# Fitting a minibinder to a TPM domain

A site that mixes nonpolar patches, charged side chains and exposed backbone poses a chemical problem: a binder must cover the hydrophobic surface while compensating polar groups for the water they lose. Here the site belonged to a TPM domain-containing protein from Cytophagia, and the sequence may represent only one of its domains.

Target sequence: MKNAVLLFSLFVLFSCSSNKNEFSVILDIEEVLSETEELRLNKLIKEHERKTTNEIAIITTPNWGDYDNSLDFAVNSGNKLGVGKANKDNGVVIIFSKTLKETRITTGYGTERVLKDELVKQFIDSLMLPHFRKDEFYEGILAGTQAVITHLELPGNEIQ

Starting minibinder, 63 residues: MREREREGYRDPDADDDENVWRFGLSGAFKRQDFDDEDPDSEEARERRFKRFREELLSGTLKK

The predicted pose of the binder on its target:
Amino acid sequence: MKNAVLLFSLFVLFSCSSNKNEFSVILDIEEVLSETEELRLNKLIKEHERKTTNEIAIITTPNWGDYDNSLDFAVNSGNKLGVGKANKDNGVVIIFSKTLKETRITTGYGTERVLKDELVKQFIDSLMLPHFRKDEFYEGILAGTQAVITHLELPGNEIQ
Amino acid sequence: MREREREGYRDPDADDDENVWRFGLSGAFKRQDFDDEDPDSEEARERRFKRFREELLSGTLKK
């Protein structure tokens, strides 16, 4: 009867000792994501980066630091983190605050040409907010991130 | 348009004033020049992300 428990413990230790070989572009300050959920989002984003060179970062945070609003926080986060390639400005920063009940998707100048405000509004309003209203934070963040990726991978939306 | 960009939009489907989400659109950013030899390298990116995280957590992230 004890053999199954021992085997389960070894599996858990192996999973916990797995090293991340690449840094995470997910800054989950509010700890709204499990380790597995963060890894899944990071993998999804890095795979998109491999295919397209586009860079996406996700920040969860209880406050805007020294900034007065989410817009200034998001723009300056993109600037300071350097999201996107220098010659393409092909970045996206997704901001989420559980504490403040606010989210924002901000784009580099290159990305802005193909990911317009009306579409971003549709992604947030239709795909993310329904989840956030139910305290399904990972699901909402994942849905928004996947929608951005799917759109940027459409033929004709390559950012030069 | 600038006021809406800063304040964001109230969730139009909120049923309850206690669970009102807001969302923001737009606001473009420009990738800065960095002094690193290869600022696009994973090592340089990781340093920027680590510094940003530390500054945000410690309350020292400045305008």

All structures and binding outcomes were computed, with no laboratory measurement behind them. Each variant was built from and compared with the best design so far, called the template. Substitutions always refer to the binder.

## 1. E46→I

E46→I, in the binder's second helix, was predicted to be tolerated. Glutamate and isoleucine both rested against target F23, so a more hydrophobic side chain found no new partner. The starting design remained the template.

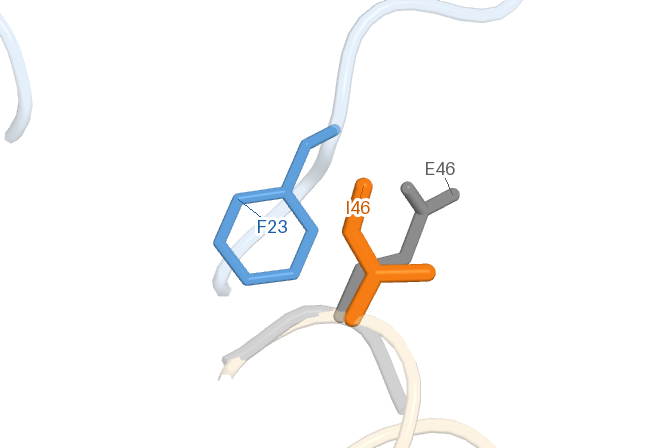
E46→I beside target F23, with the old side chain gray, the new one orange and target residues blue. The close-ups each come from a single predicted structure, whose polar contacts are dashed; the description keeps to bonds found in a majority of the models.

## 2. V20→S

The loop substitution V20→S left predicted affinity essentially unchanged and was not kept. Valine and serine each only grazed target K101, suggesting that polarity mattered little at this peripheral position.

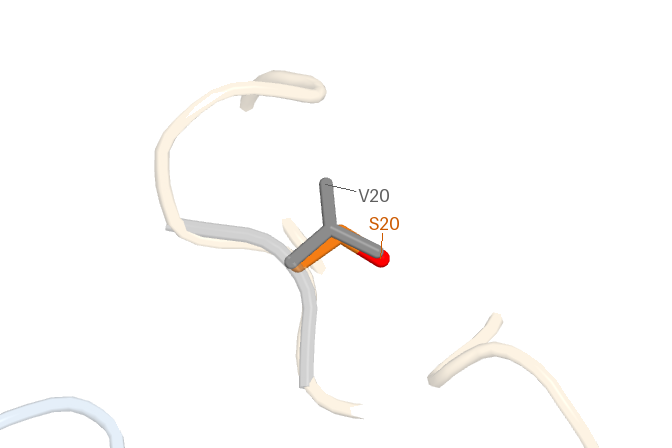
V20→S, with no target residue near enough to draw.

## 3. F23→Y

F23→Y, in the binder's strand, performed on a par with the template in silico. Tyrosine preserved the packing against target K121, I124 and L129 and added a hydrogen bond to K121. That bond may merely have replaced one to water, and phenylalanine stayed.

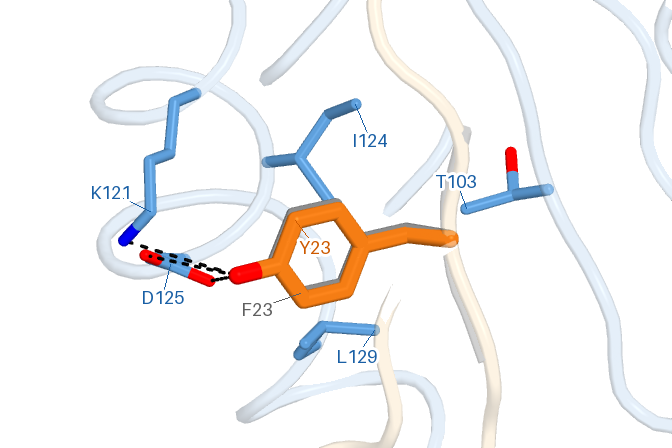
F23→Y among target T103, K121, I124, D125 and L129.

## 4. F49→Y

In the second helix, F49→Y was predicted to be neutral. Either ring lay on the hydrophobic patch of target F23, V25, L27, A57 and L81. The patch apparently had room for a hydroxyl but no use for it, and the template stood.

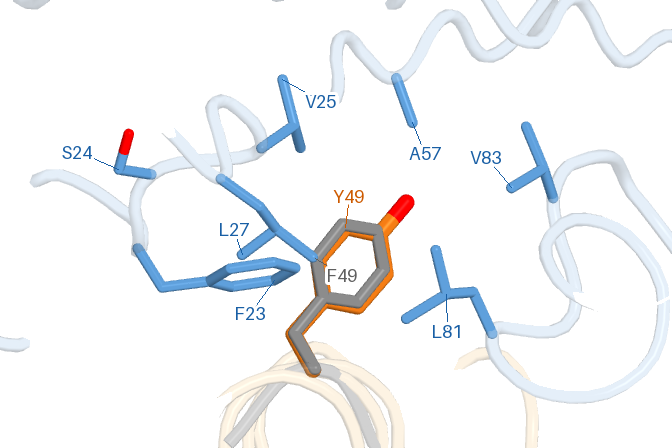
F49→Y against target F23, V25, L27, A57 and L81.

## 5. E7→R and K30→Q

Combining E7→R in the first helix with K30→Q in the central loop made no appreciable difference to predicted affinity. Binder position 7 hardly reached target E102 with either charge. Glutamine retained the backbone hydrogen bond to target N79 and packing on Y109, but lost lysine's salt bridge to D89. That ion pair appeared dispensable in this combination, which was not adopted.

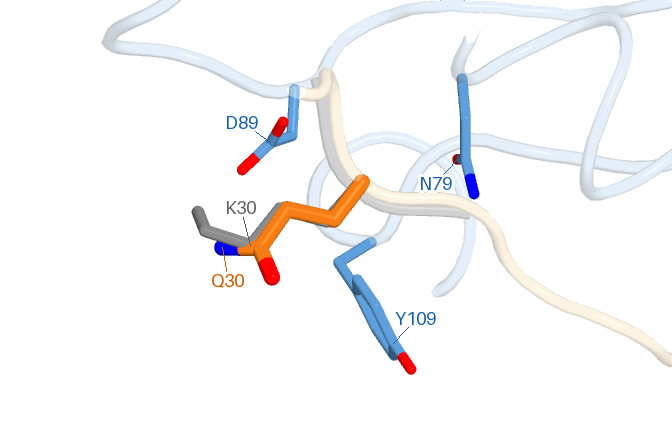
K30→Q near target N79, D89 and Y109.

## 6. V20→T and F34→Q

The loop substitutions V20→T and F34→Q together underperformed in silico and were discarded. Threonine, like valine, only brushed target K101. Binder F34 had covered target K80 and G82, whereas glutamine made no lasting contact. Since serine had been tolerated at position 20, the missing ring was the likelier cause, although it was not tested alone.

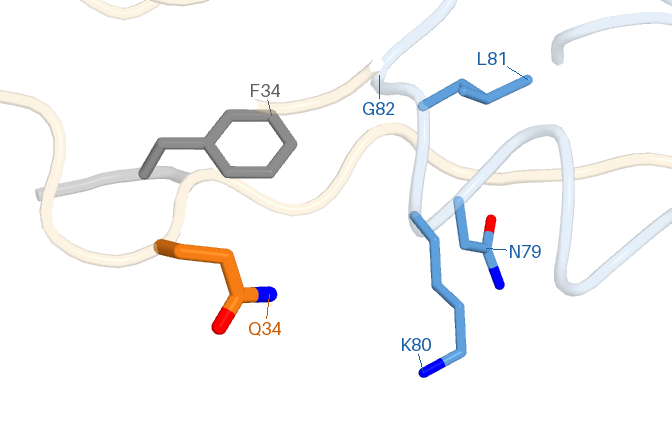
F34→Q beside target N79, K80, L81 and G82.

## 7. S26→G

S26→G, in the loop after the binder's strand, was expected to enhance affinity. Serine had only skimmed target I105, T106 and D117; glycine formed a backbone hydrogen bond to D117. Glycine can adopt backbone angles unfavorable to other residues, which plausibly let the loop approach the carboxylate. Elsewhere, binder F29 gained contact with target V92, while binder R22 lost its packing on target E102. This variant became the template.

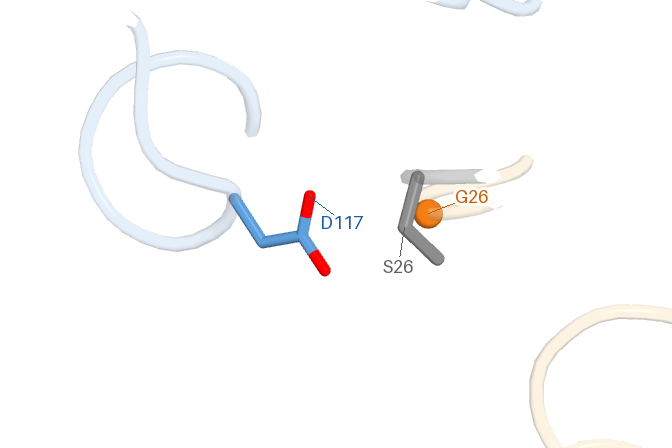
S26→G next to target D117.

## 8. F52→A and L57→A

Shortening second-helix side chains with F52→A and L57→A was predicted to be damaging. Binder F52 had spanned target L27, I59, F73, S77, K80 and L81, and alanine reached only L81. At binder position 57, packing on target I29 dwindled to a marginal touch. Lost hydrophobic burial probably explained the result, though the pair could not be separated. Neither substitution was retained.

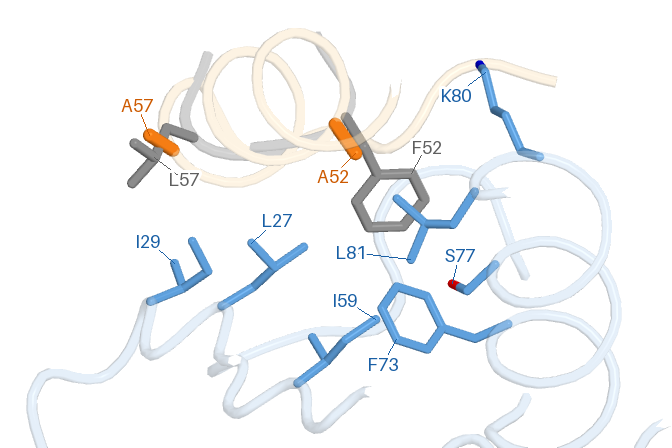
F52→A and L57→A facing target L27, I29, I59, F73, S77, K80 and L81.

## 9. F29→Y

F29→Y, in the central loop, was predicted to be tolerated. Phenylalanine occupied a pocket including target V75, G78, V83, G91, V93 and T106, while its backbone paired with target T107 and Y109. Tyrosine kept this arrangement and hydrogen-bonded to the target's V83 backbone, but lost contact with target V92. The new bond may only have repaid the cost of burying a hydroxyl, and the template was unchanged.

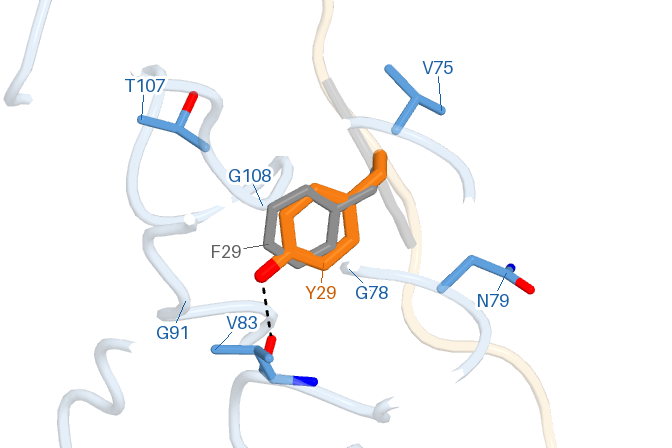
F29→Y among target V75, G78, N79, V83, G91, T107 and G108.

## 10. D33→Y

The loop substitution D33→Y matched the template in silico and was set aside. Neither residue engaged the target steadily, so the ring had no evident surface to cover. Neighboring binder Q32 gained a hydrogen bond to the target's N79 backbone without a clear benefit.

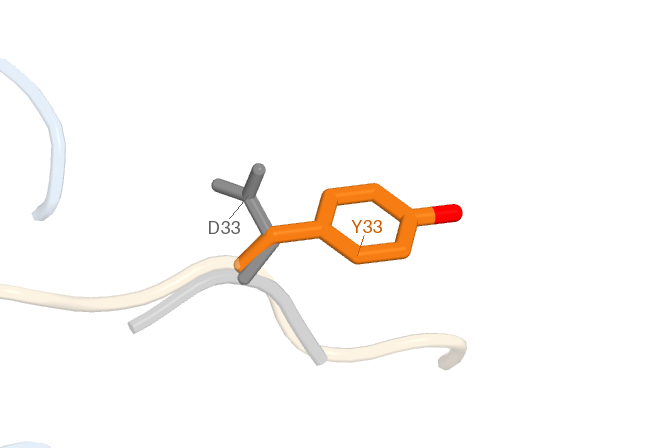
D33→Y, with no target residue within drawing distance.

## 11. L25→G and Q32→D

L25→G and Q32→D, both in the central loop, were jointly predicted to be advantageous. Glycine gave up leucine's packing on target V120 and K121 but preserved the backbone hydrogen bond to R104. Aspartate packed on target N79 as glutamine had, and added a backbone-to-backbone hydrogen bond with it.

Elsewhere, binder Y9 settled against target K121, binder R6 gained a backbone hydrogen bond to target R104, and binder R22 regained target E102. Binder R31 lost its bond to target D89, and binder L56 left target I29. A better backbone fit may have outweighed these losses, but neither substitution could be credited individually. Both joined G26 in the new template.

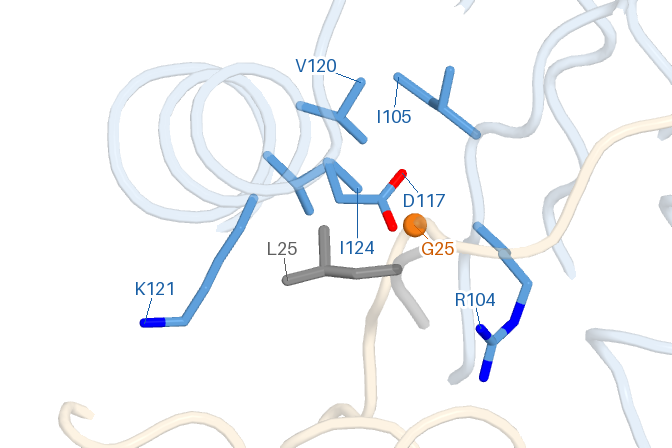
L25→G near target R104, I105, D117, V120, K121 and I124.

## 12. F23→V and L56→S

F23→V in the strand, paired with L56→S in the second helix, was expected to reduce affinity. Valine held target I124 and L129 and reached T103, but lost the ring's contacts with K121 and D125. Serine touched target I29 instead of F73, where leucine had packed. Either reduction in nonpolar bulk could have been responsible, and the pair was dropped.

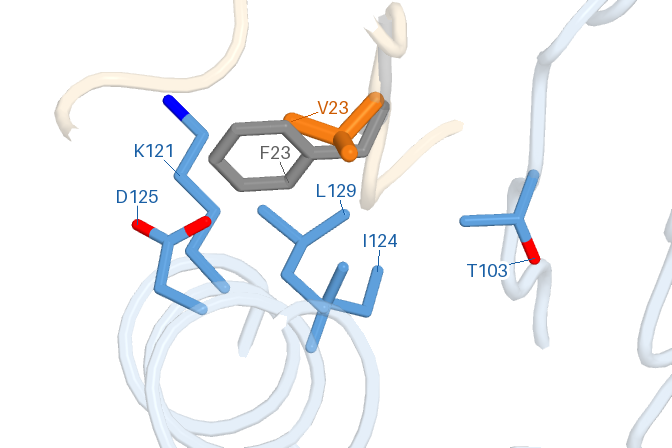
F23→V among target T103, K121, I124, D125 and L129.

## 13. F34→G and F49→I

The variant carrying F34→G in the loop and F49→I in the second helix underperformed in silico and was not pursued. Glycine abandoned target K80 and G82. Isoleucine kept target F23, V25 and L81 but fell short of L27 and A57, which both aromatic residues had reached. Reduced surface coverage offered a plausible explanation, without showing which position mattered more.

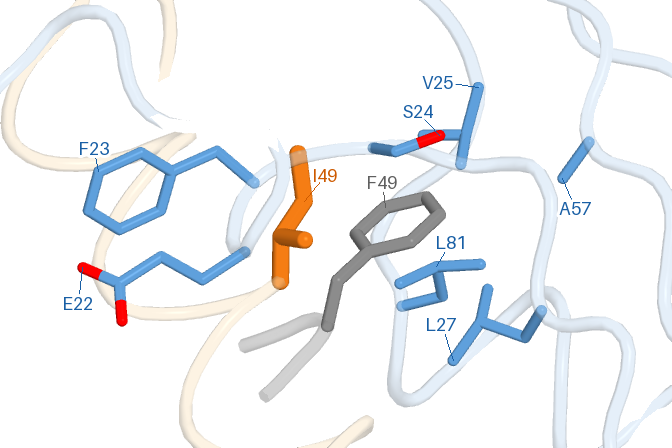
F49→I facing target F23, V25, L27, A57 and L81.

## 14. D33→Y

On the template containing G25 and D32, D33→Y was predicted to be neutral. As before, neither side chain held a target contact, consistent with a position outside the interface. Aspartate was retained.

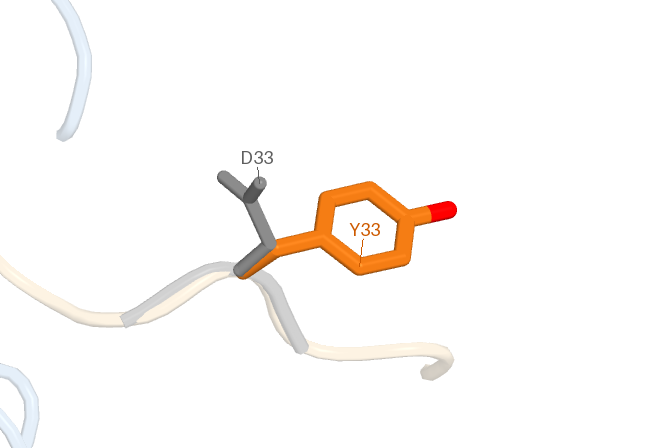
D33→Y, with no target residue close enough to show.

## 15. D40→E and E42→D

D40→E in the loop and E42→D in the second helix left predicted affinity about level. The longer E40 escaped the like charge of target E55, packed on target K85 and hydrogen-bonded to the A86 backbone. The shorter D42 stayed on target F23 but lost both a salt bridge to K46 and an unfavorable approach to E49. These effects may have cancelled or simply been weak, and the template stood.

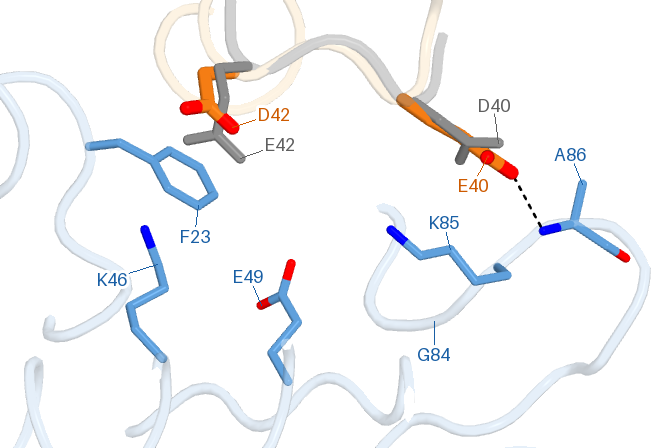
D40→E and E42→D near target F23, K46, E49, G84, K85 and A86.

## 16. F29→Y

With the glycine-rich loop now in place, F29→Y was predicted to be tolerated. Tyrosine again bonded to the target's V83 backbone and lost V92, this time also touching N79. Nearby backbone hydrogen bonds rearranged without a net advantage. The pocket seemed to accept either ring, and phenylalanine remained.

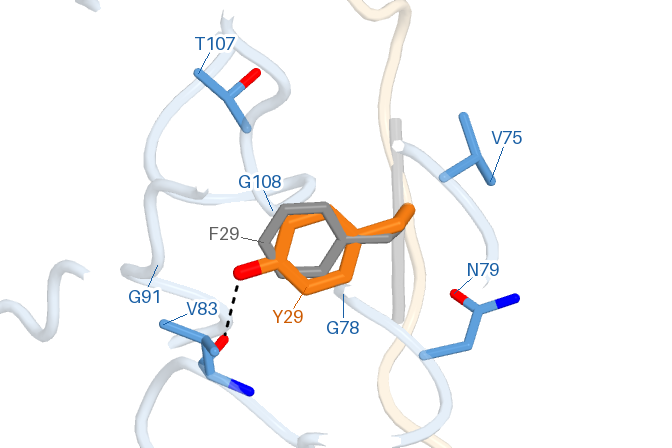
F29→Y surrounded by target V75, G78, N79, V83, G91, T107 and G108.

## 17. R53→M

R53→M, in the second helix, performed comparably to the template in silico. Methionine extended arginine's packing on target I29 to include L27, while binder K63 lost its salt bridge to target D68. Arginine's aliphatic stem may already have covered this edge adequately, and it was kept.

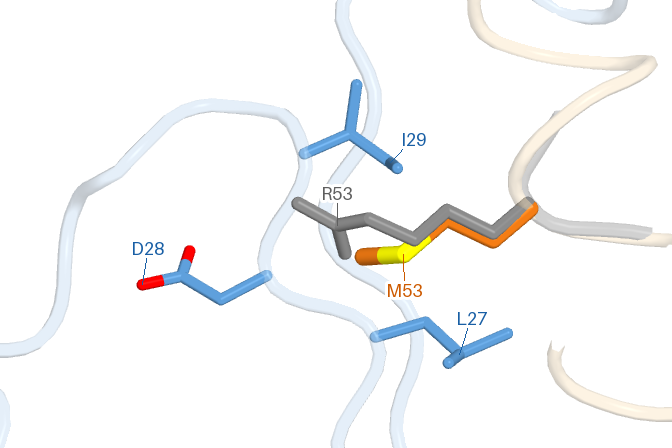
R53→M beside target L27, D28 and I29.

## 18. W21→Q

W21→Q, just before the binder's strand, was expected to reduce affinity severely. Tryptophan had nestled among target F96, S97, K101, E102, L129, F132 and F137. With glutamine the binder shifted its pose, leaving this residue only grazing target L71, V75 and T106. Contacts from the binder's first helix to target N69 and R104 also vanished. A small polar amide evidently could not replace the broad indole in this aromatic-lined pocket, suggesting that W21 anchored the pose. The substitution was rejected.

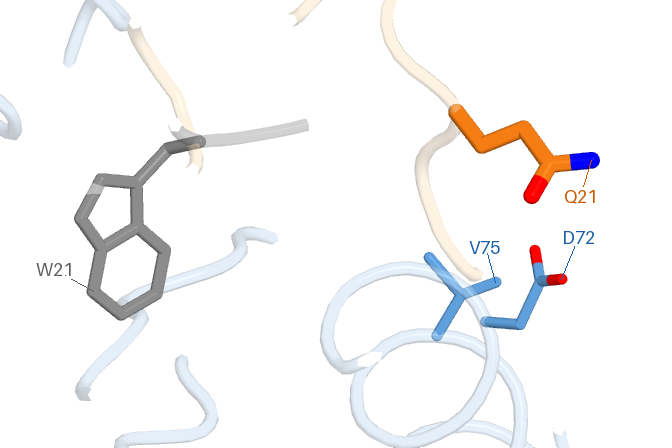
W21→Q near target D72 and V75, with the old binder laid onto the new pose.

## What the predictions favored

The best design was variant 11, carrying L25→G, S26→G and Q32→D. It outperformed the starting design in silico, and its interface was modelled with confidence.

Final sequence: MREREREGYRDPDADDDENVWRFGGGGAFKRDDFDDEDPDSEEARERRFKRFREELLSGTLKK

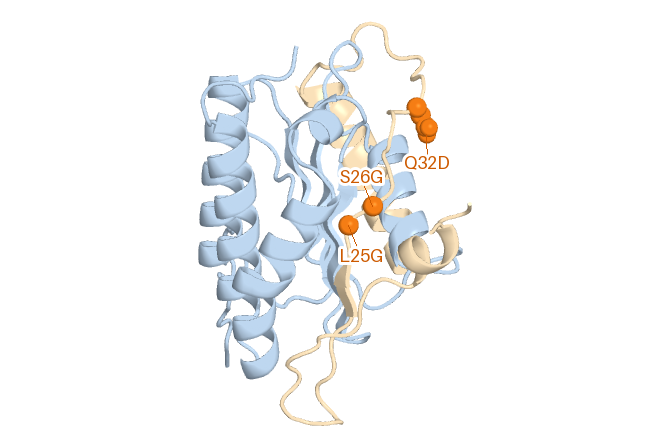
The final complex, with the target pale blue, the binder pale orange and side chains that differ from the start as orange spheres.

The predictions favored aromatic side chains on the target's nonpolar surfaces. The clearest case was binder W21, against target F96, F132 and F137. Phenylalanine and tyrosine served about equally at binder position 23, over target I124 and L129; at position 29, beside target V75 and V93; and at position 49, over target L27 and L81. Evidence for retaining binder F34, F52, L56 and L57 came only from paired substitutions.

Between these anchors, the models favored a closely fitting backbone. Binder R22 and G24 paired with the target strand spanning K101 to I105, and G26 reached target D117. Binder G25 and D32 were favored as a pair, bonding through their backbones to target R104 and N79.

Extra hydroxyls, peripheral charge changes and a ring with no partner brought no predicted gain. The changes to avoid, according to these models, were those that replaced well-packed hydrophobic side chains with smaller or more polar ones without a compensating backbone fit, above all at W21.